# Editing a minibinder against a restriction-modification specificity domain

The starting design is an 89-residue helical minibinder that rests its first and third helices on the target, a type I restriction modification DNA specificity domain-containing protein from Gammaproteobacteria. All structures and changes in binding described here come from computation, not experiment.

Target: MVPEEWEVVSIGDVAEVKGGKRLPKGYQLTDENTGFPYIRVTDMFDGGVDTASIKFVPRDIAGHIKKYKIGSDDIFITVAGTLGIVGEVPPSLDGANLTENADKLTNIKINKKFLIEVLRSPIVQSIIDAEKTANAQPKLALTRIKGFRIPKPR

Starting design: DDDDDDDDDDDDDRRRRRRLLELLAELSQEIIDLLVRGDPKELKSAVDKALEKFEKRISSNPSDREEFRIYRDRIRSVVKLFLEMREQQ

The two are predicted to dock like this:
């Protein structure tokens, strides 16, 4: 028998998973640079964020959602609308607010490049793809993402 | 419960798609087992054997064959990263 070099862990064992936040009712994003960029699912693509049309949180409500930010060291994953887009935030958007339709993986305890590739791989995407075909408006709960089984080096 | 006898093409595509996704999920589980329990010196060969085994089960539909090819390439990328991380230990 070959000794085990790796183990199966859950995403929740190696990262914190936290959601983004929508704007308070009655407010809209603005094209004016308020200093509070907001990343929407429509800005996300496989691997990254398209910065060309980034919108901003109105200054008078930025404090209401100030806790729901994503950094350049984090990974995002879309969890409503379009499921399963995985990527990173460029340095220019470090500290941007994150849409409620994505989660961030933060305080990552393993190699980030490895984790991104695992999340983009069939190991995770096959589970997400099954969710897409089973429901008309699929969503991924935080607990579902935390529970994804992945291989990890010891 | 209003079934329509004339939507067979859509139903056939849904069933074929579902079977493909189930096969890929089954293969993904086998790859996890290989990554965790396999001999690192033999990992690439073991993964290739698993991929070949499952390729024989994929339908002849060109879309399914292409999706399997993309899956295979992504799995090989993951295996490469695993081996690189072991070299850094």
């Amino acid at each position: 028998m070959v000794p085990e070099e790796w183990e199966v862990v859950s995403i929740g064992d190696v990262a914190e998973v936290k959601g983004g936040k929508r704007l308070p009712k009655g407010y809209q994003l603005t094209d004016e640079n308020t200093g509070f960029p907001y990343i929407r699912v429509t800005d996300m693509f496989d691997g990254g964020v398209d910065t060309a049309s980034i919108k901003f949180v109105p200054r008078d409500i930025a404090g209401h959602i100030k806790k729901y930010k994503i950094g350049s060291d984090d990974i995002f994953i879309t969890v409503a609308g379009t499921l399963g887009i995985v990527g990173e935030v460029p340095p220019s958007l470090d500290g941007a607010n994150l849409t409620e339709n994505a989660d961030k993986l933060t305080n990552i305890k393993i190699n980030k490049k490895f984790l991104i590739e695992v999340l983009r791989s069939p190991i995770v995407q096959s589970i997400i793809d099954a969710e897409k075909t089973a429901n008309a408006q699929p969503k991924l709960a935080l607990t579902r993402i935390k529970g994804f089984r992945i291989p990890k080096p010891r | 419960d209003d079934d329509d006898d004339d939507d067979d093409d859509d139903d056939d595509d849904r069933r074929r798609r579902r079977r493909l996704l189930e096969l890929l999920a089954e293969l993904s589980q086998e790859i996890i087992d290989l990554l965790v329990r396999g001999d690192p010196k033999e990992l690439k060969s073991a993964v290739d054997k698993a991929l070949e085994k499952f390729e024989k089960r994929i339908s002849s539909n060109p879309s399914d064959r292409e999706e399997f090819r993309i899956y295979r390439d992504r799995i090989r990328s993951v295996v490469k990263l695993f081996l690189e991380m072991r070299e850094q230990q």

On binder helix 1, S28 hydrogen-bonds to the backbone of target P122, I32 lies against I123, and V36 covers W6, E7 and V8. From helix 3, Y71 and I75 meet target P122, while F82, M85 and R86 gather around W6. Each trial edits the incumbent, the best design so far, and is judged against it.

## Around target P122 and I123

Trial 1 is I75M. Under this edit, predicted affinity for the target rises sharply. The isoleucine touched target P122, whereas the longer, flexible methionine reaches I123 too and probably fills this nonpolar patch better. Elsewhere, binder I32 gains target V8, V78 gains S121, D33 forms a salt bridge with R149, and E67 no longer sits near the like-charged D129. I75M is carried forward.

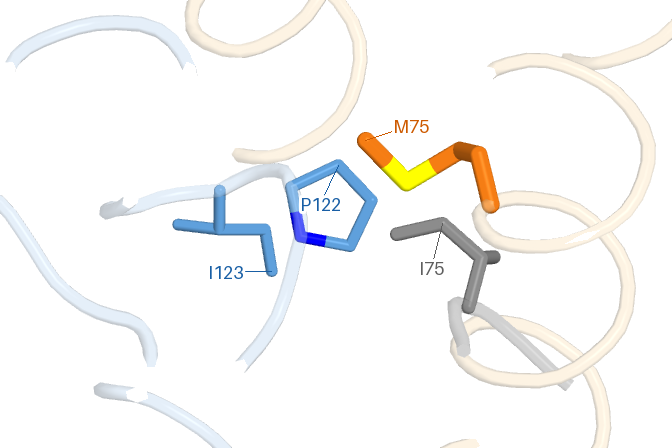
I75M beside target P122 and I123, with the old side chain gray, the new one orange and target residues blue. These views use one predicted model apiece and draw its polar contacts as dashes; a bond that most other predictions lack is treated as absent in the text.

Trial 2 computes S28E against the incumbent, and the outcome is strongly negative for binding. The serine lay against target I123 and hydrogen-bonded to S126 and the P122 backbone. The glutamate variant cannot be placed reliably, so its contacts are unknown, but a long, charged side chain plausibly fits poorly where a small hydroxyl sat.

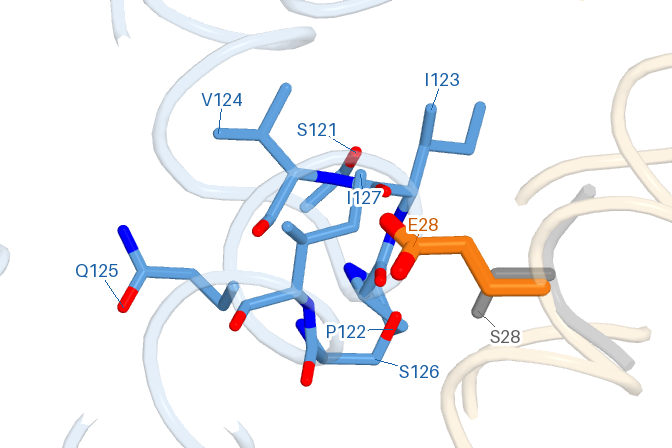
S28E, laid onto the earlier design's pose, with target S121 through I127.

## Along the two contact helices

Trial 3 brings L35M/R86V, owing to which the modelled complex weakens greatly. Binder M35 settles against target P151, which the leucine only grazed, but the short V86 gives up most of the arginine's contact with W6. The salt bridge from binder D33 also disappears, as do the contacts of L21 with target A130 and S28 with I123. Either edit could be responsible.

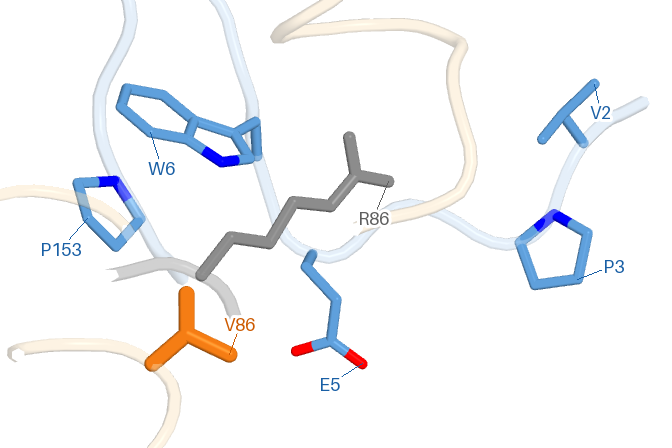
R86V with target V2, P3, E5, W6 and P153.

Trial 4 is L21W/V78L, following which the target is predicted to be bound far worse than by the incumbent. The tryptophan meets the same target residues as the leucine it replaces, D129 and A130. Binder L78 extends from target S121 to V118 and I123, while F82 loses V118. The bulky tryptophan may be awkward to accommodate, but the contacts do not settle the cause.

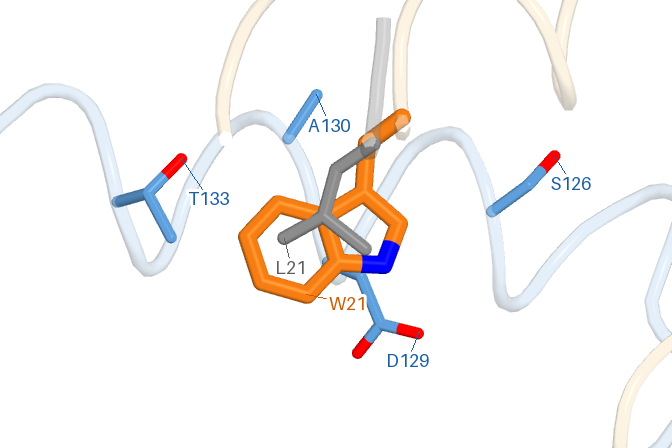
L21W with target S126, D129, A130 and T133.

Trial 5 tests R18F. With it present, the binder's hold is expected to loosen considerably. The arginine only brushed target T133 and A134, and the phenylalanine finds no lasting partner. Farther along the helix, binder S28 loses target I123 and I32 loses V8, suggesting that a change at the rim can disturb how the whole helix sits.

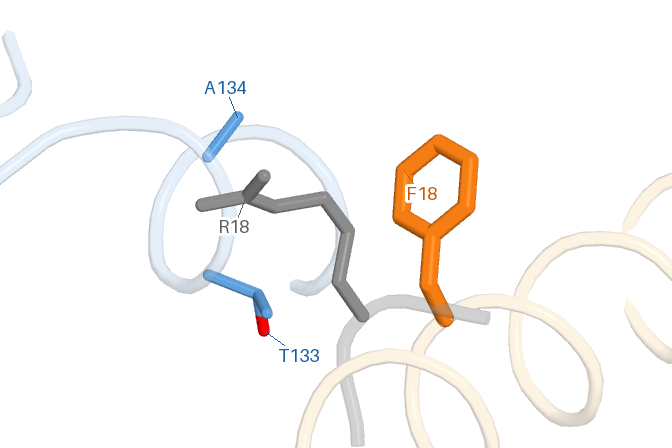
R18F near target T133 and A134.

Trial 6 is S28K/Q89L, and the computed verdict is much reduced binding. No trustworthy pose emerges. The original Q89 scarcely reached the target, whereas S28 made two hydrogen bonds and had already proved sensitive, making the lysine the likelier cause. Poor results with both charges point to a need for something small and neutral here.

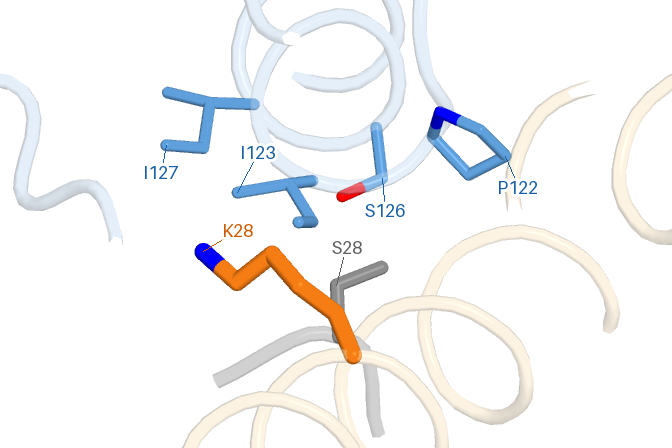
S28K with target P122, I123, S126 and I127.

## The central nonpolar surface

Trial 7 is I32L/R74K, under which predicted affinity goes up. Binder L32 keeps the isoleucine's contacts with target V8, I123 and P151 and adds R149 and I150, although S28 slips off I123. K74 rests on target P122 just as the arginine did. Leucine branches farther from the backbone than isoleucine and may suit this surface better, but neither edit is tested alone. Both are carried forward.

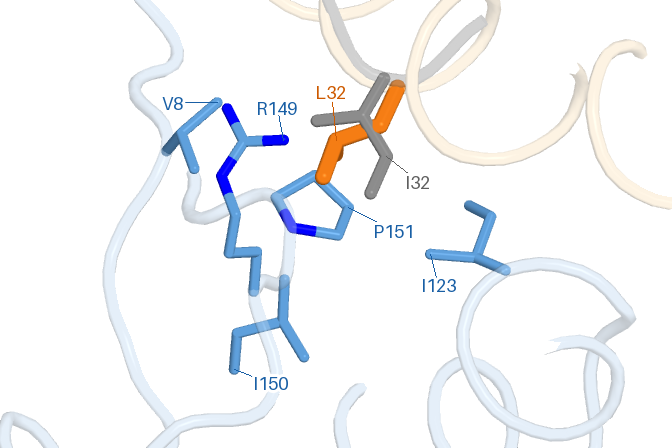
I32L with target V8, I123, R149, I150 and P151.

Trial 8 computes V78F against the new incumbent, with an outcome positive for binding. The valine reached only target S121, while the ring spans E117, V118, S121 and I123, and binder F82 gives up V118. A broad nonpolar face probably covers this stretch of the target more fully. Since leucine reached much the same area in trial 4, suspicion for that loss shifts toward L21W. V78F joins the incumbent.

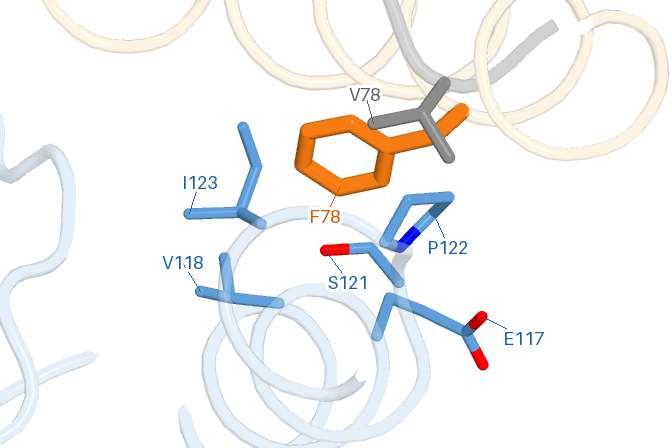
V78F with target E117, V118, S121, P122 and I123.

Trial 9 brings L21A/L81Y, with which the modelled complex stays about as stable as before. The alanine keeps target A130 but loses D129 and T133, and binder R18 takes up T133. The tyrosine adds target F114 to the leucine's contact with E117. These changes may offset each other, or each may matter little. The incumbent stays.

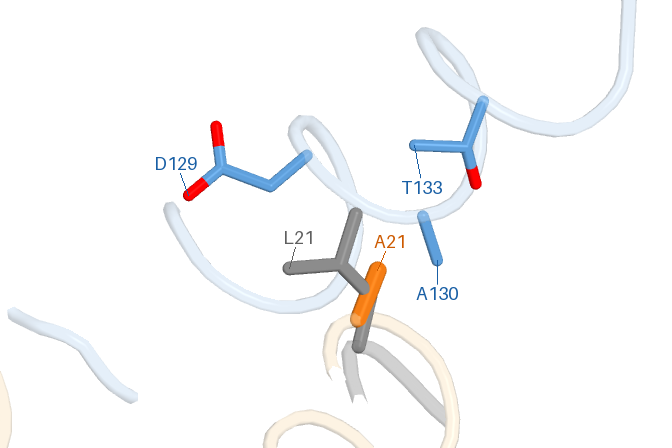
L21A with target D129, A130 and T133.

Trial 10 is V36L/F78K, following which the target is predicted to be bound much less well. Binder L36 still covers target W6, E7 and V8 but loses P151. K78 forms a salt bridge with target E117 and keeps S121, yet abandons V118 and I123. Binder F82 and M85 gain neighbours, but F82 loses target P151 and L32 loses I123 and I150. The new charge pair probably cannot repay the lost nonpolar packing, though the two edits' shares are unknown.

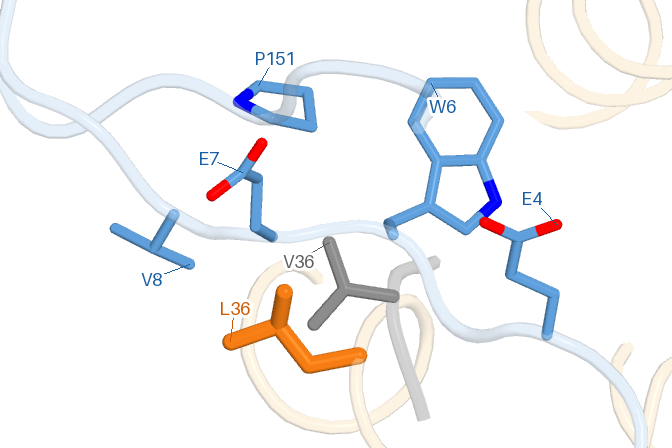
V36L with target E4, W6, E7, V8 and P151.

## The binder's loops

Trial 11 tests N61A. With it present, the binder's hold is expected to stay much the same. Neither asparagine nor alanine at this loop position keeps contact with the target, so removing the amide costs no interface interaction.

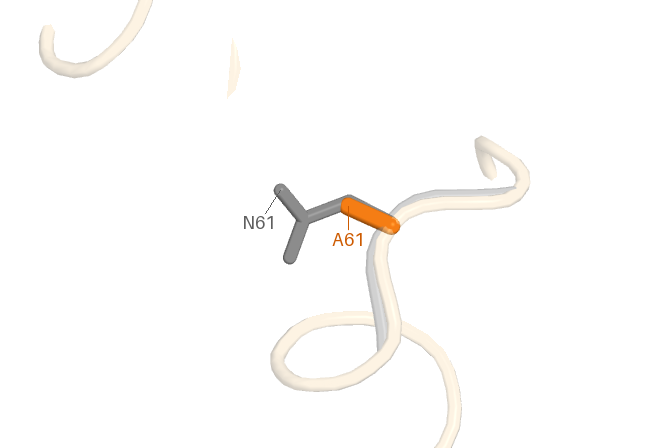
N61A, with no target residue close enough to draw.

Trial 12 is D1N, and the computed verdict is essentially unchanged binding. The edit removes a negative charge from the binder's acidic N-terminus, where neither side chain engages the target.

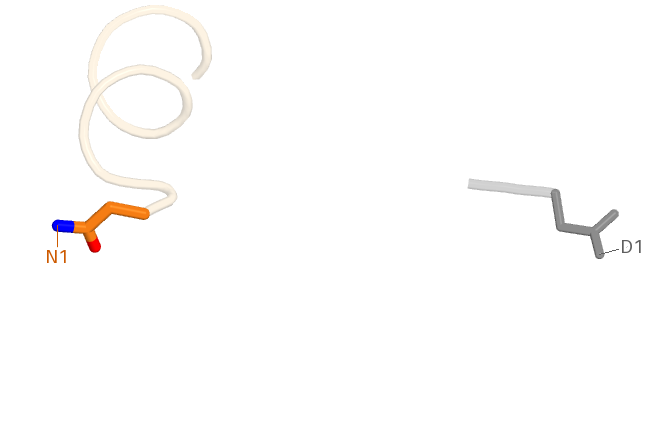
D1N, with the old binder laid onto the new pose and no target residue close enough to draw.

## The interface rim and outer surface

Trial 13 is L21A/K44E, under which predicted affinity holds steady. Again the alanine retains only target A130, and binder R18 picks up T133. The charge reversal on helix 2 has no steady target partner before or after, so the leucine's extra reach appears dispensable.

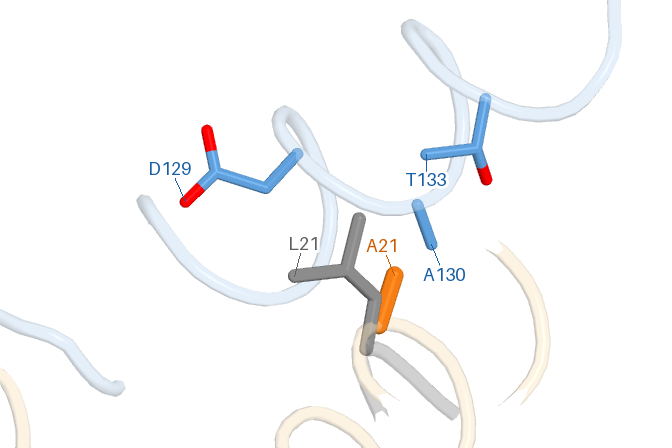
L21A beside target D129, A130 and T133.

Trial 14 computes L21A/M85V against the incumbent, and the outcome is flat for binding. Binder A21 and R18 behave as before. V85 keeps the methionine's contact with target F114 and adds W6, so a smaller nonpolar side chain seems adequate there.

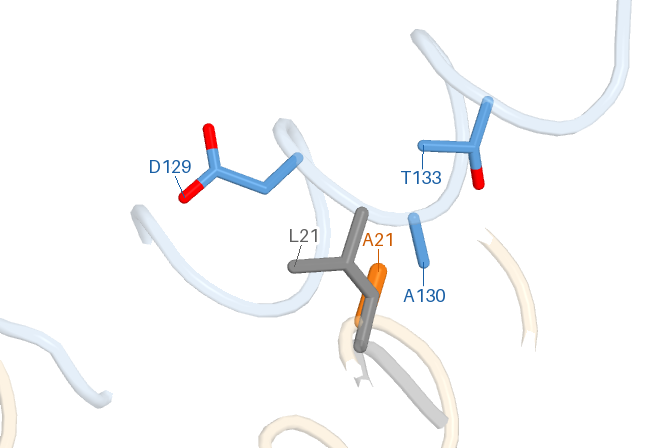
L21A shown with target D129, A130 and T133.

Trial 15 brings L81Y alone, and the modelled complex remains about as strong as the incumbent's. The tyrosine again touches target F114 as well as E117, while binder L21 loses T133. The extra aromatic contact brings no clear gain, so it is unlikely to have masked a cost of L21A in trial 9.

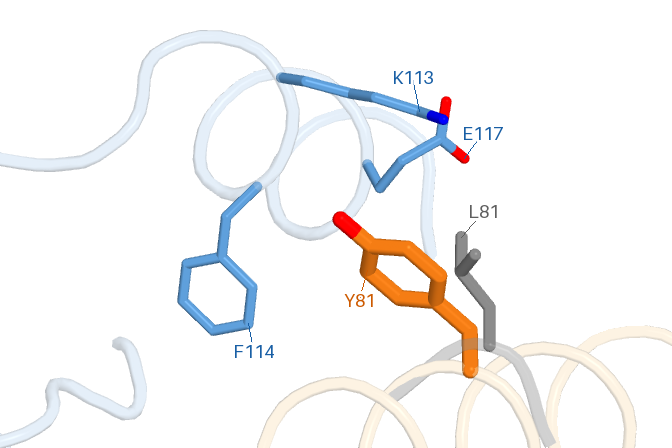
L81Y with target K113, F114 and E117.

Trial 16 is L27S/K49R, following which the target is predicted to be bound about as well as by the incumbent. Neither position holds a target contact before or after. Although binder residue 27 adjoins the sensitive S28, consecutive side chains on a helix point in different directions.

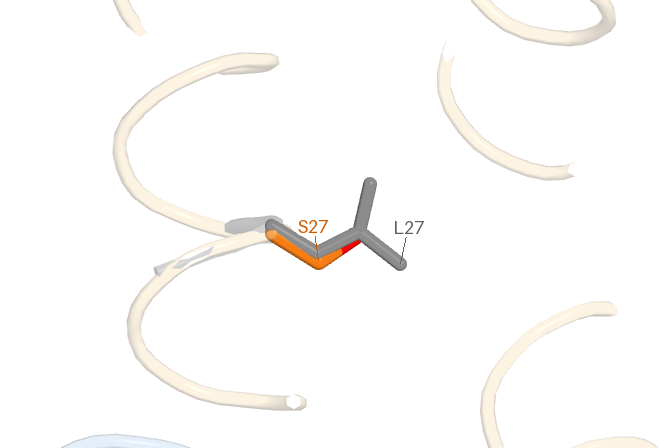
L27S, with no target residue close enough to draw.

Trial 17 tests D12Q. With it present, the binder's hold is expected to be largely unaltered. Neither the acid nor the amide, early in helix 1, makes lasting contact with the target.

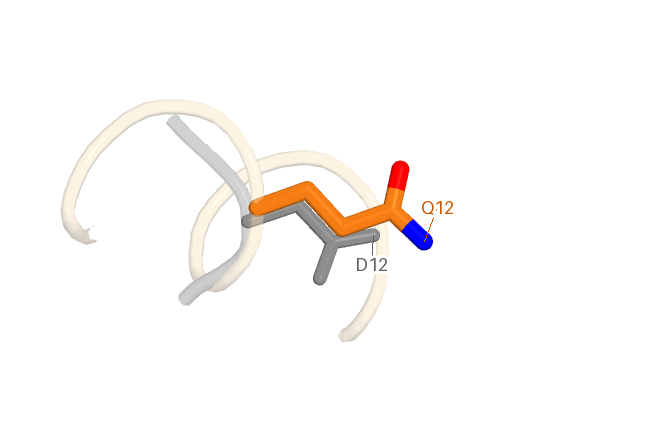
D12Q, with no target residue close enough to draw.

## What this target wants from a binder

The best design is the one from trial 8, carrying I32L/R74K/I75M/V78F. It is predicted to bind far better than the start, and its interface is modelled with confidence.

Final design: DDDDDDDDDDDDDRRRRRRLLELLAELSQEILDLLVRGDPKELKSAVDKALEKFEKRISSNPSDREEFRIYRDKMRSFVKLFLEMREQQ

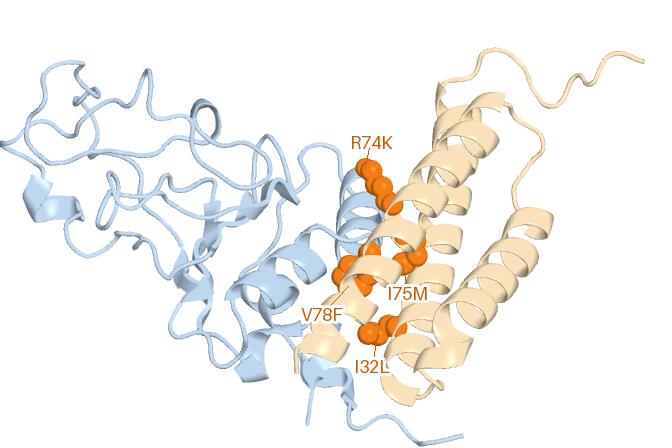
The whole final complex, with the target pale blue, the binder pale orange and side chains that differ from the start as orange spheres.

The predictions favor close nonpolar coverage of target P122, I123, V118, V8 and P151. On the binder, that means a flexible methionine at 75 and a broad phenylalanine at 78, each supported by a single edit, and leucine at 32, tested only together with K74. Binder Y71 and K74 also rest on target P122, while V36 and F82 cover W6 and P151.

Among polar contacts, the predictions favor keeping the small S28, which hydrogen-bonds to target S126 and the P122 backbone. In the final model, binder Q29 and D33 engage target R149, and R86 lies on W6 while pairing with E4. Alanine at binder position 21, tyrosine at 81, valine at 85 and the edits tried away from the interface are tolerated without predicted benefit.

The predictions argue against long, charged side chains at binder position 28 and phenylalanine at 18. Less certainly, because they were tried only in pairs, they disfavor tryptophan at 21, a shortened side chain at 86, and trading the nonpolar coverage at 78 for a salt bridge.